Reshaping a nanobody interface on TsaE

The surface that the nanobody covers centres on a largely hydrophobic loop and the strand that follows it, with helical segments and several charged side chains at the margins. It belongs to TsaE, a tRNA threonylcarbamoyladenosine biosynthesis protein from an Elusimicrobiota bacterium. Nothing here rests on binding measurements; every structure and every effect is a prediction.

The target sequence is: MKYIATSVEETYKIASEIVKKYVKKYNIVFFLLYGNLGSGKTEFVKGVAEGLGFNKKQIKSPTFVYVTEVFNKKYKLFHIDFYRIEKKFVSDIVHDLLENIDLERKKMVFCFEWADKISYKTKLLLANITHAVIAEIKFKMVSSTERKIVVYEK

The starting nanobody sequence is: QVQLVESGGGLVQAGGSLRLSCAASGYTFNIYAMGWFRQAPGKEREGVAAMHRFISPGLYADSVKGRFTISRDKGKNTVYLQMDSLKPEDTATYYCAAMSAGEDGGDFAHWGQGTQVTVSS

Structure prediction before any mutation:
């Protein structure tokens, strides 16, 4: 599926609609976000948060903590930003996150910024989780105001 | 309400070591990360190290990498900062801080009163 966003508000709307579709079908959603700095990855996470009923202000680009989490009655949202993380730690971080999956009463959404640091072996691990889906999302800056967003469901 | 209490500060000679502790108490249910900041007189407060409640590794400021180690107790809201090879420029008030999932996410919203670390030449 391909989208063109001409503003951050359109990115929020696109992300909100995408996450709402996936949480209807799946208990666990992995968004793997690919793109250069300023391509719209964090704005997409804000739109995901809004679609799950969170305040967008709860999503910020972390400078010192690379995993943040929020929850409400229905959902738990993890935001992981690998920008400042050395690639050699990434598989251990993902394994730690998976050990803490709680399937009781909340559906879970994971947003990985800089997902190019996730190894193929680790992506296979995510793909094998029961009742889960992987959506790989590629962001491209087309102009100062336009972003191309391409979603690949795995 | 969350309360953070630091301990372990003091006076130490350059090259020495100190271990700071921070315990969180009160309404700690939503705390998912803790860390250390420092502020020297006349300077802005700067981040030193932080870590998630159950995800390793922590992150460090470049100026302390390889000398400082952040750690935590399993199942408790306690974080430690092991400070080795201390230098006079490490002299500062060190603050413990915490992030909470149910508040303004992505920010350290809870702060301790601070503990003084003084490194003499």
């Amino acid at each position: 599926m391909k989208y063109i966003a001409t503003s951050v508000e359109e990115t929020y709307k696109i992300a909100s609609e995408i996450v709402k579709k996936y949480v209807k079908k799946y208990n666990i959603v992995f968004f793997l976000l690919y793109g250069n700095l300023g391509s719209g990855k964090t704005e997409f996470v804000k739109g995901v948060a809004e679609g799950l009923g969170f305040n967008k202000k709860q999503i910020k680009s972390p400078t010192f903590v690379y995993v943040t989490e929020v929850f409400n009655k229905k959902y738990k949202l993890f935001h992981i930003d690998f920008y400042r993380i050395e690639k050699k730690f990434v598989s251990d971080i993902v394994h730690d996150l998976l050990e803490n999956i709680d399937l009781e009463r909340k559906k879970m959404v994971f947003c990985f910024e800089w997902a190019d640091k996730i190894s193929y072996k680790t992506k296979l691990l995510l793909a094998n989780i029961t009742h889960a889906v992987i959506a790989e999302i590629k962001f491209k800056m087309v102009s100062s105001t336009e972003r191309k967003i391409v979603v690949y469901e795995k | 309400q969350v309360q953070l209490v630091e301990s372990g500060g003091g006076l130490v000679q350059a090259g020495g070591s100190l271990r700071l502790s921070c315990a969180a108490s009160g309404y700690t249910f939503n705390i998912y990360a803790m860390g250390w900041f420092r502020q020297a007189p006349g300077k802005e407060r700067e981040g030193v190290a932080a870590m998630h409640r159950f995800i390793s590794p922590g992150l460090y400021a470049d100026s302390v990498k390889g000398r400082f180690t952040i750690s935590r107790d399993k199942g408790k809201n306690t974080v430690y900062l092991q400070m080795d090879s201390l230098k006079p420029e490490d002299t500062a008030t060190y603050y413990c801080a915490a992030m909470s999932a149910g508040e303004d996410g992505g920010d350290f919203a809870h702060w301790g009163q601070g503990t003084q670390v003084t490194v003499s030449s």

Residues are numbered sequentially along each chain, not by an antibody scheme.

Trial 1 makes two replacements in the binder's CDR3, G102D and G106P. Gly102 has no stable contact with the target, and Gly106 only grazes target Gln58. Predicted affinity rises, and both replacements are carried forward. Asp102 forms a backbone hydrogen bond with target Gln58, while Pro106 rests against target Gln58 and Thr68. Binder Met99 gains target Pro62, although binder Asp107 loses its salt bridge to target Lys60. Replacing flexible glycines plausibly steadies the loop, but the two contributions cannot be separated.

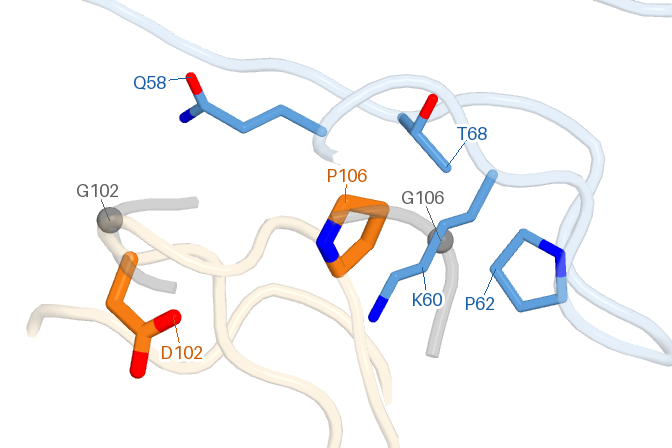
G102D and G106P near target Gln58, Lys60, Pro62 and Thr68, with old side chains gray, new ones orange and target residues blue. Each close-up shows one of several predicted models, with close polar atoms joined by dashes; the text goes by what most predictions agree on, which may be fewer bonds.

Trial 2 combines L59F and D104W. In CDR2, Leu59 lies against target Phe64, Tyr66 and Ile85; in CDR3, Asp104 has a backbone hydrogen bond to target Lys60. The result is a large predicted loss. Phe59 retains only target Tyr66, Trp104 trades the hydrogen bond for contact with target Gln58, and binder Ala61 leaves target Phe64. A rigid ring may fit poorly where leucine sits, though the tryptophan could also be responsible.

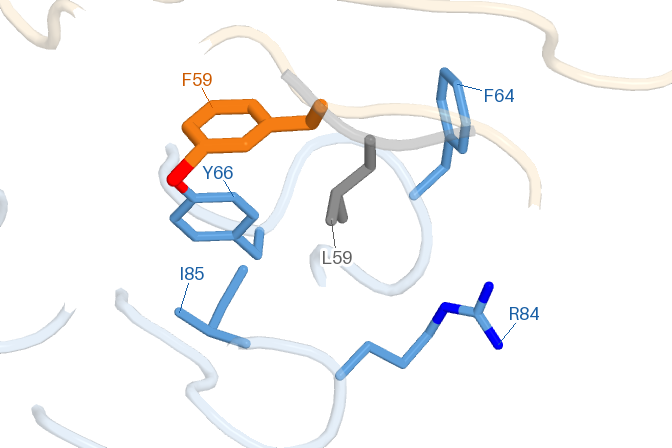
L59F beside target Phe64, Tyr66, Arg84 and Ile85.

In trial 3, Y32E replaces a CDR1 tyrosine that touches target Thr68 and Glu69, and L59W replaces the leucine on target Phe64, Tyr66 and Ile85. Computed binding goes down sharply. The complex cannot be modelled reliably, so there are no new contacts to interpret. Repulsion from target Glu69 and crowding by the indole are both possible.

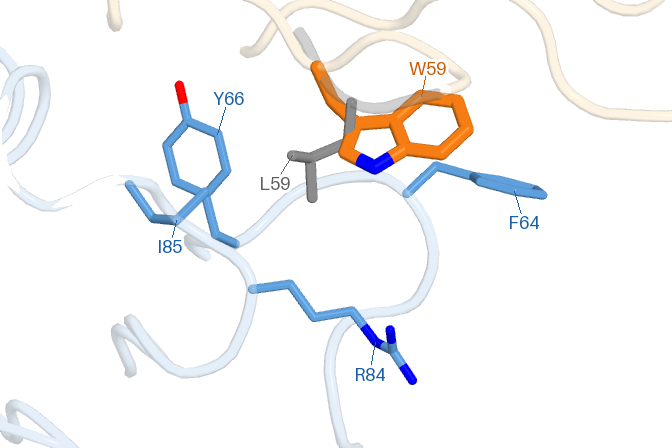
L59W with target Phe64, Tyr66, Arg84 and Ile85.

Trial 4 introduces A50V and P57I in CDR2. Ala50 touches target Phe64, while Pro57 meets target Phe89 and Ile93 and has a backbone hydrogen bond to target Tyr66. This design is a poorer predicted binder. Ile57 preserves the proline's contacts, Val50 adds target Val65, and binder Ser56 gains hydrogen bonds to target Asp96. However, binder Ala33, Leu59 and Ala61 lose target Val65, Ile85 and Phe64, respectively, suggesting that added bulk disturbs the neighbouring packing.

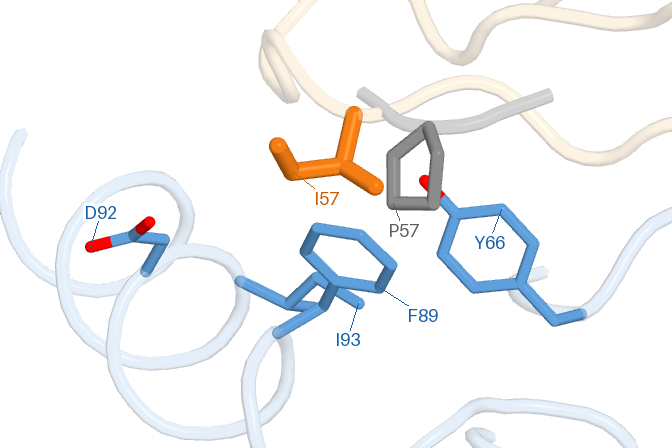
P57I near target Tyr66, Phe89, Asp92 and Ile93.

Trial 5 pairs L59E, at the leucine on target Phe64, Tyr66 and Ile85, with F108Y, at a CDR3 phenylalanine on target Val65. Predicted affinity falls. Glu59 keeps target Phe64 and forms a salt bridge with target Arg84, but gives up the other two partners. Tyr108 moves from target Val65 to Thr63, hydrogen bonding to its backbone. The new polar interactions apparently fail to repay the lost hydrophobic contact.

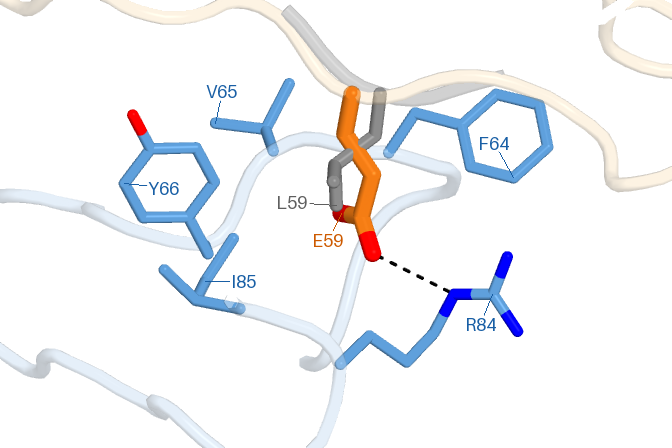
L59E among target Phe64, Val65, Tyr66, Arg84 and Ile85.

The replacements in trial 6 are M99Q and P106G, both in CDR3. Met99 covers target Pro62 and Val65, and Pro106 meets target Gln58 and Thr68. Together they are predicted to diminish binding. Gln99 scarcely reaches target Val65 and Gly106 only brushes target Gln58. Binder Asp107 recovers its salt bridge to target Lys60, but reduced packing and a looser loop probably outweigh it.

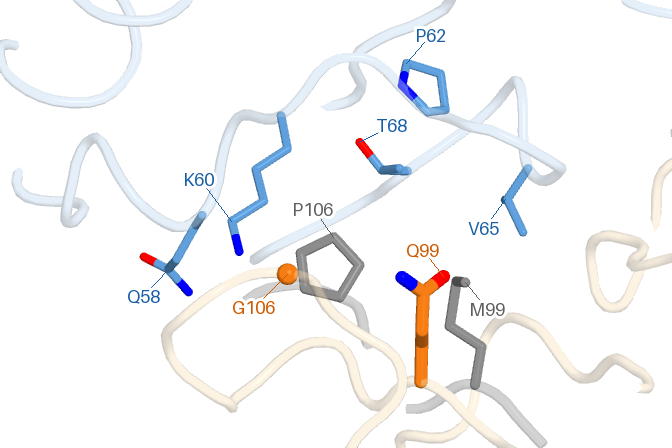
M99Q and P106G with target Gln58, Lys60, Pro62, Val65 and Thr68.

Trial 7 applies Y32S and F108R to two binder aromatics, the first on target Thr68 and Glu69, the second on target Val65. A large predicted loss follows, and no dependable binding arrangement emerges. Serine may be too short to reach the strand, and arginine may bring charge to a nonpolar patch, but no contacts are available to test either idea.

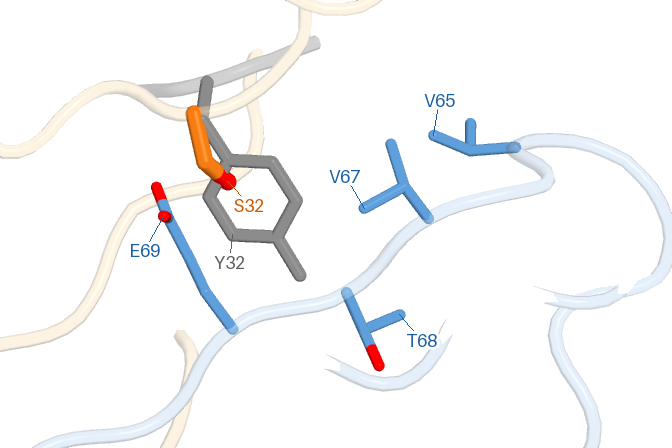
Y32S with target Val65, Val67, Thr68 and Glu69.

Trial 8 joins Y32V to P106G. Binder Tyr32 and Pro106 both touch target Thr68, along with target Glu69 and Gln58, respectively. Computed binding goes down. Val32 holds only target Glu69, Gly106 skims target Gln58 and Lys60, and binder Met99 loses target Pro62. Both trials that restore the glycine have now lost ground, which suggests that the proline matters, although neither isolates it.

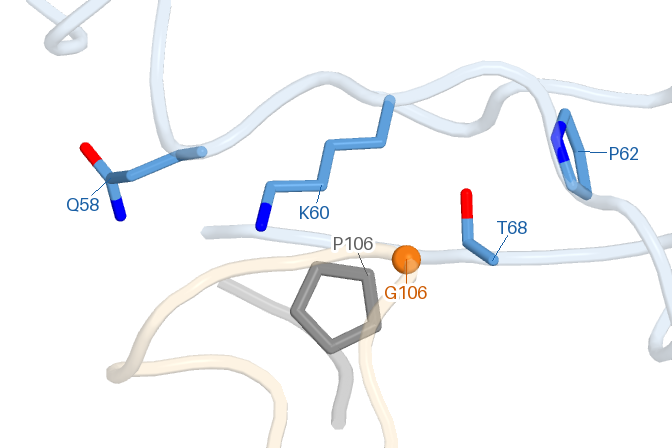
P106G near target Gln58, Lys60, Pro62 and Thr68.

In trial 9, Y32L changes the tyrosine on target Thr68 and Glu69, and D104Y changes the aspartate bonded to target Lys60. Predicted affinity is essentially unchanged, and the trial 1 design remains the best design so far. Leu32 touches target Glu69, Tyr104 preserves the backbone hydrogen bond, and binder Ile55 gains target Asp96. Unless opposing effects cancel, the binder seems to need neither a ring at position 32 nor a charge at 104.

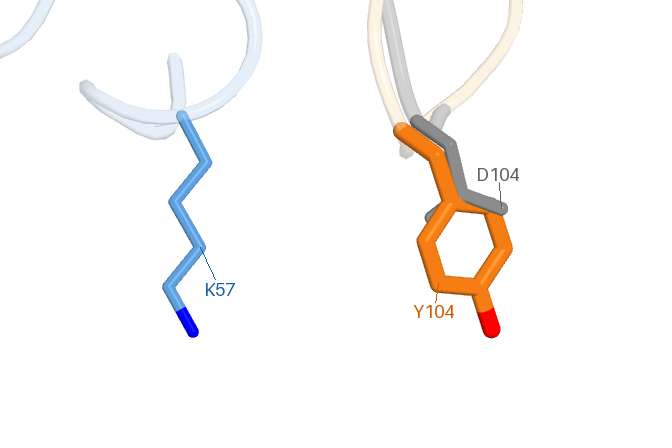
D104Y beside target Lys57.

Trial 10 makes L59F and F108M, altering the binder's leucine on target Phe64, Tyr66 and Ile85 and its phenylalanine on target Val65. The design is a much poorer predicted binder. Phe59 and binder Ala61 both lose target Phe64, and Met108 finds no lasting partner. A new salt bridge from binder Asp62 to target Arg84 does not compensate. As in trial 2, lost packing on target Phe64 is a likely part of the cost.

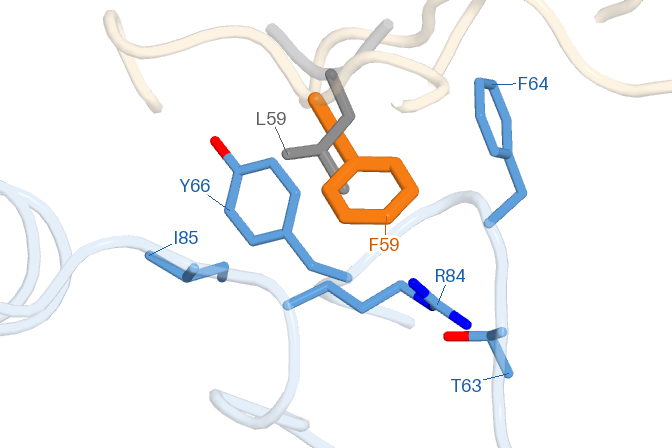
L59F among target Thr63, Phe64, Tyr66, Arg84 and Ile85.

Trial 11 enlarges two CDR3 residues through A101V and F108W. Ala101 makes only glancing contact with target Glu69, and Phe108 sits on target Val65. Computed binding goes up, making this the best design so far. Val101 reaches target Val70, while Trp108 keeps target Val65 and hydrogen bonds to the backbone of target Thr63. Framework Phe37 also meets that threonine, although binder Tyr32 and Ala33 lose target Thr68 and Val65, respectively. The indole supplies both the packing and the hydrogen bond, which tyrosine did not in trial 5; this may explain the gain, but Val101 could share the credit.

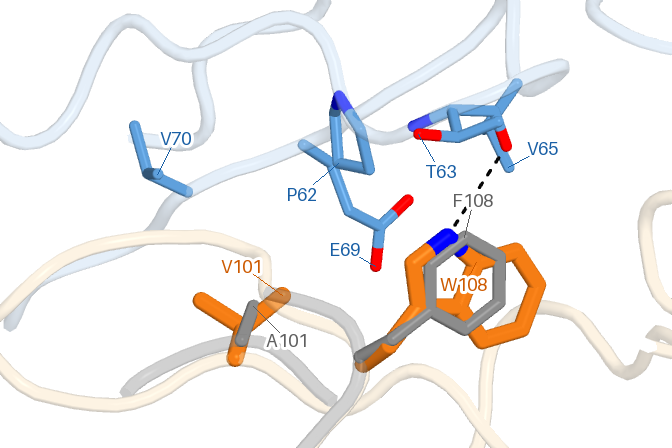
A101V and F108W with target Pro62, Thr63, Val65, Glu69 and Val70.

On this background, trial 12 makes A50V and P57A. Binder Ala50 contacts target Phe64, and binder Pro57 lies on target Phe89 and Ile93. Predicted affinity falls steeply. Ala57 retains the backbone hydrogen bond to target Tyr66 but reaches neither hydrophobic partner, and Val50 gains nothing. Position 57 probably needs more nonpolar surface than a methyl group offers, though the valine, shared with trial 4, is also suspect.

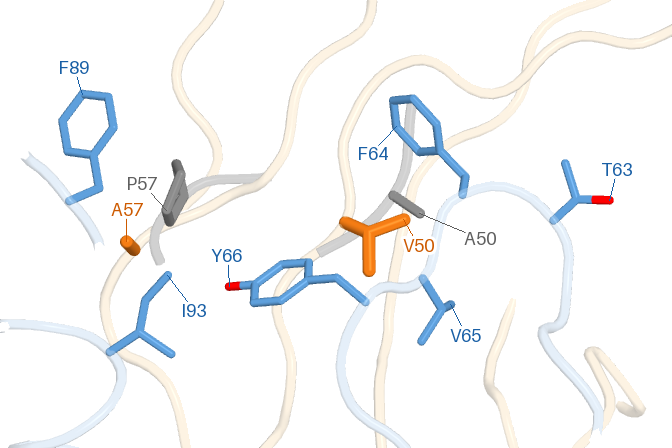
A50V and P57A near target Phe64, Tyr66, Phe89 and Ile93.

Trial 13 places F54R and I55Q in CDR2. Phe54 touches target Asn100, and Ile55 sits among target Tyr66, Ile93, Asp96 and Leu97. The pair is predicted to diminish binding greatly. Arg54 merely grazes target Asp96, with no salt bridge, and Gln55 loses target Ile93 and Leu97. Polar side chains appear ill suited to this partly hydrophobic helix face.

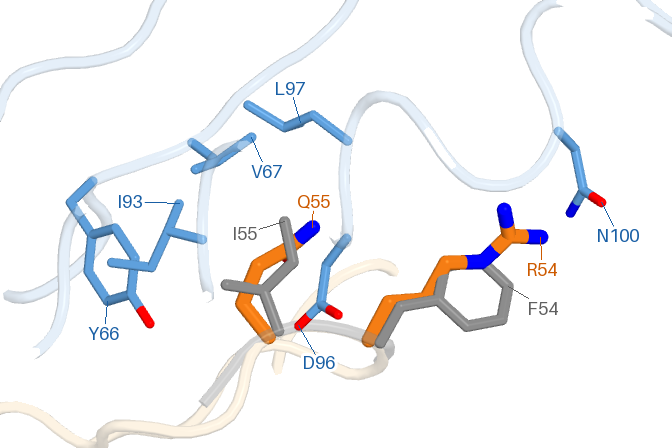
F54R and I55Q beside target Tyr66, Ile93, Asp96, Leu97 and Asn100.

In trial 14, A50Y replaces the alanine on target Phe64, and S56F replaces a serine with a backbone hydrogen bond to target Tyr66. The predicted loss is large, and the nanobody cannot be placed with confidence. Two aromatic rings may not fit where small residues stood, but without contacts this remains conjecture.

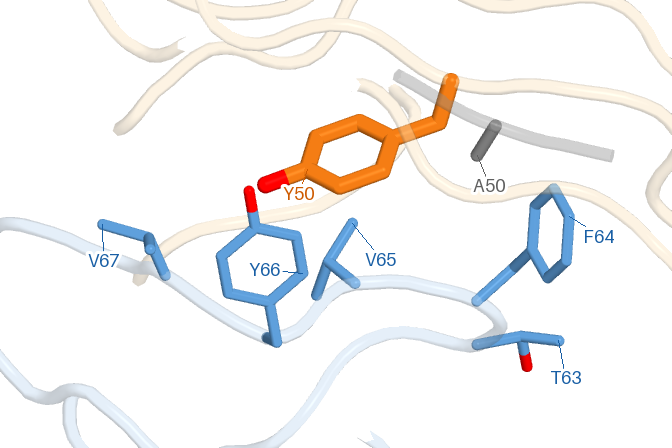
A50Y with target Thr63, Phe64, Val65, Tyr66 and Val67.

Trial 15 combines L59A and P106G. In the best design so far, Leu59 contacts target Phe64, Tyr66, Arg84 and Ile85, and Pro106 contacts target Lys60, Pro62 and Thr68. Computed binding goes far down. Ala59 keeps only target Tyr66, and Gly106 has just a faint contact with target Gln58. Binder Arg53 gains a salt bridge to target Glu69 but also approaches the like charge of target Lys76. Lost packing in two loops is the probable cause.

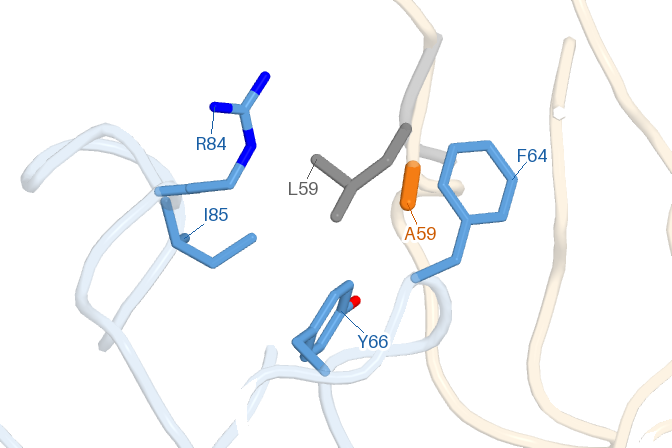
L59A near target Phe64, Tyr66, Arg84 and Ile85.

Trial 16 makes Y32R and P57I. Binder Tyr32 now touches only target Glu69, while binder Pro57 meets target Phe89 and Ile93 and has its backbone bond to target Tyr66. The replacements are predicted to boost binding, and both are kept. Arg32 lies against target Glu69 and forms a salt bridge with it, and Ile57 maintains the proline's contacts. Binder His52 and Ser56 gain hydrogen bonds to target Glu69 and Asp96, respectively. Charge pairing is an attractive explanation, since Ile57 and the Ser56 bonds also appear in the predicted loss of trial 4, but neither replacement is tested alone.

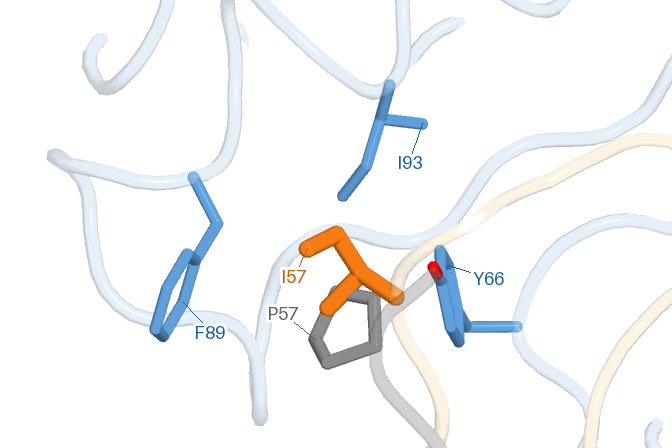
P57I beside target Tyr66, Phe89 and Ile93.

The trial 16 design is the best overall and a far better predicted binder than the start, with a confidently modelled interface. It carries Y32R, P57I, A101V, G102D, G106P and F108W.

Its sequence is: QVQLVESGGGLVQAGGSLRLSCAASGYTFNIRAMGWFRQAPGKEREGVAAMHRFISIGLYADSVKGRFTISRDKGKNTVYLQMDSLKPEDTATYYCAAMSVDEDGPDWAHWGQGTQVTVSS

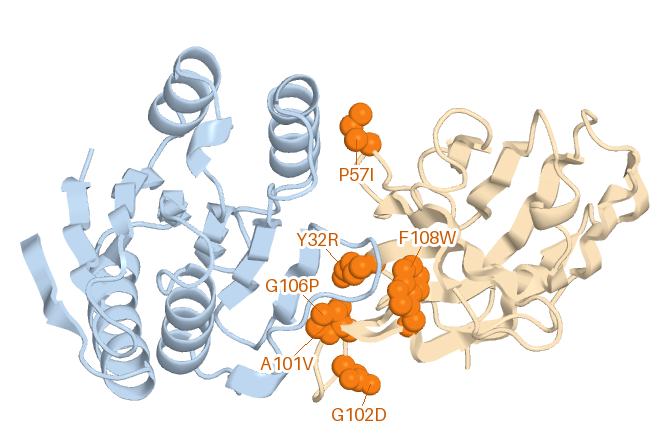
The final complex, with the target pale blue, the binder pale orange and side chains that differ from the start as orange spheres.

The predictions favor a binder that covers the target loop from Pro62 to Tyr66 with closely fitted nonpolar side chains. On the binder, this means leucine at 59 and a small residue at 50 against target Phe64, with methionine at 99 and tryptophan at 108 over target Pro62 and Val65, the indole also bonding to the backbone of target Thr63. The target helix from Phe89 to Asn100 is best met by hydrophobic residues at binder positions 54, 55 and 57, with Ser56 bonding to target Asp96. In CDR3, the predictions favor valine at 101 and proline at 106, and in CDR1 an arginine at 32 opposite target Glu69.

They disfavor aromatic, acidic or very small residues at binder position 59, added bulk at 50, alanine at 57, glycine at 106, and polar replacements that surrender hydrophobic packing, even for a new salt bridge. Because every trial changes two residues, these preferences remain inferences, best supported where a pattern recurs with different partners, as at positions 59 and 106.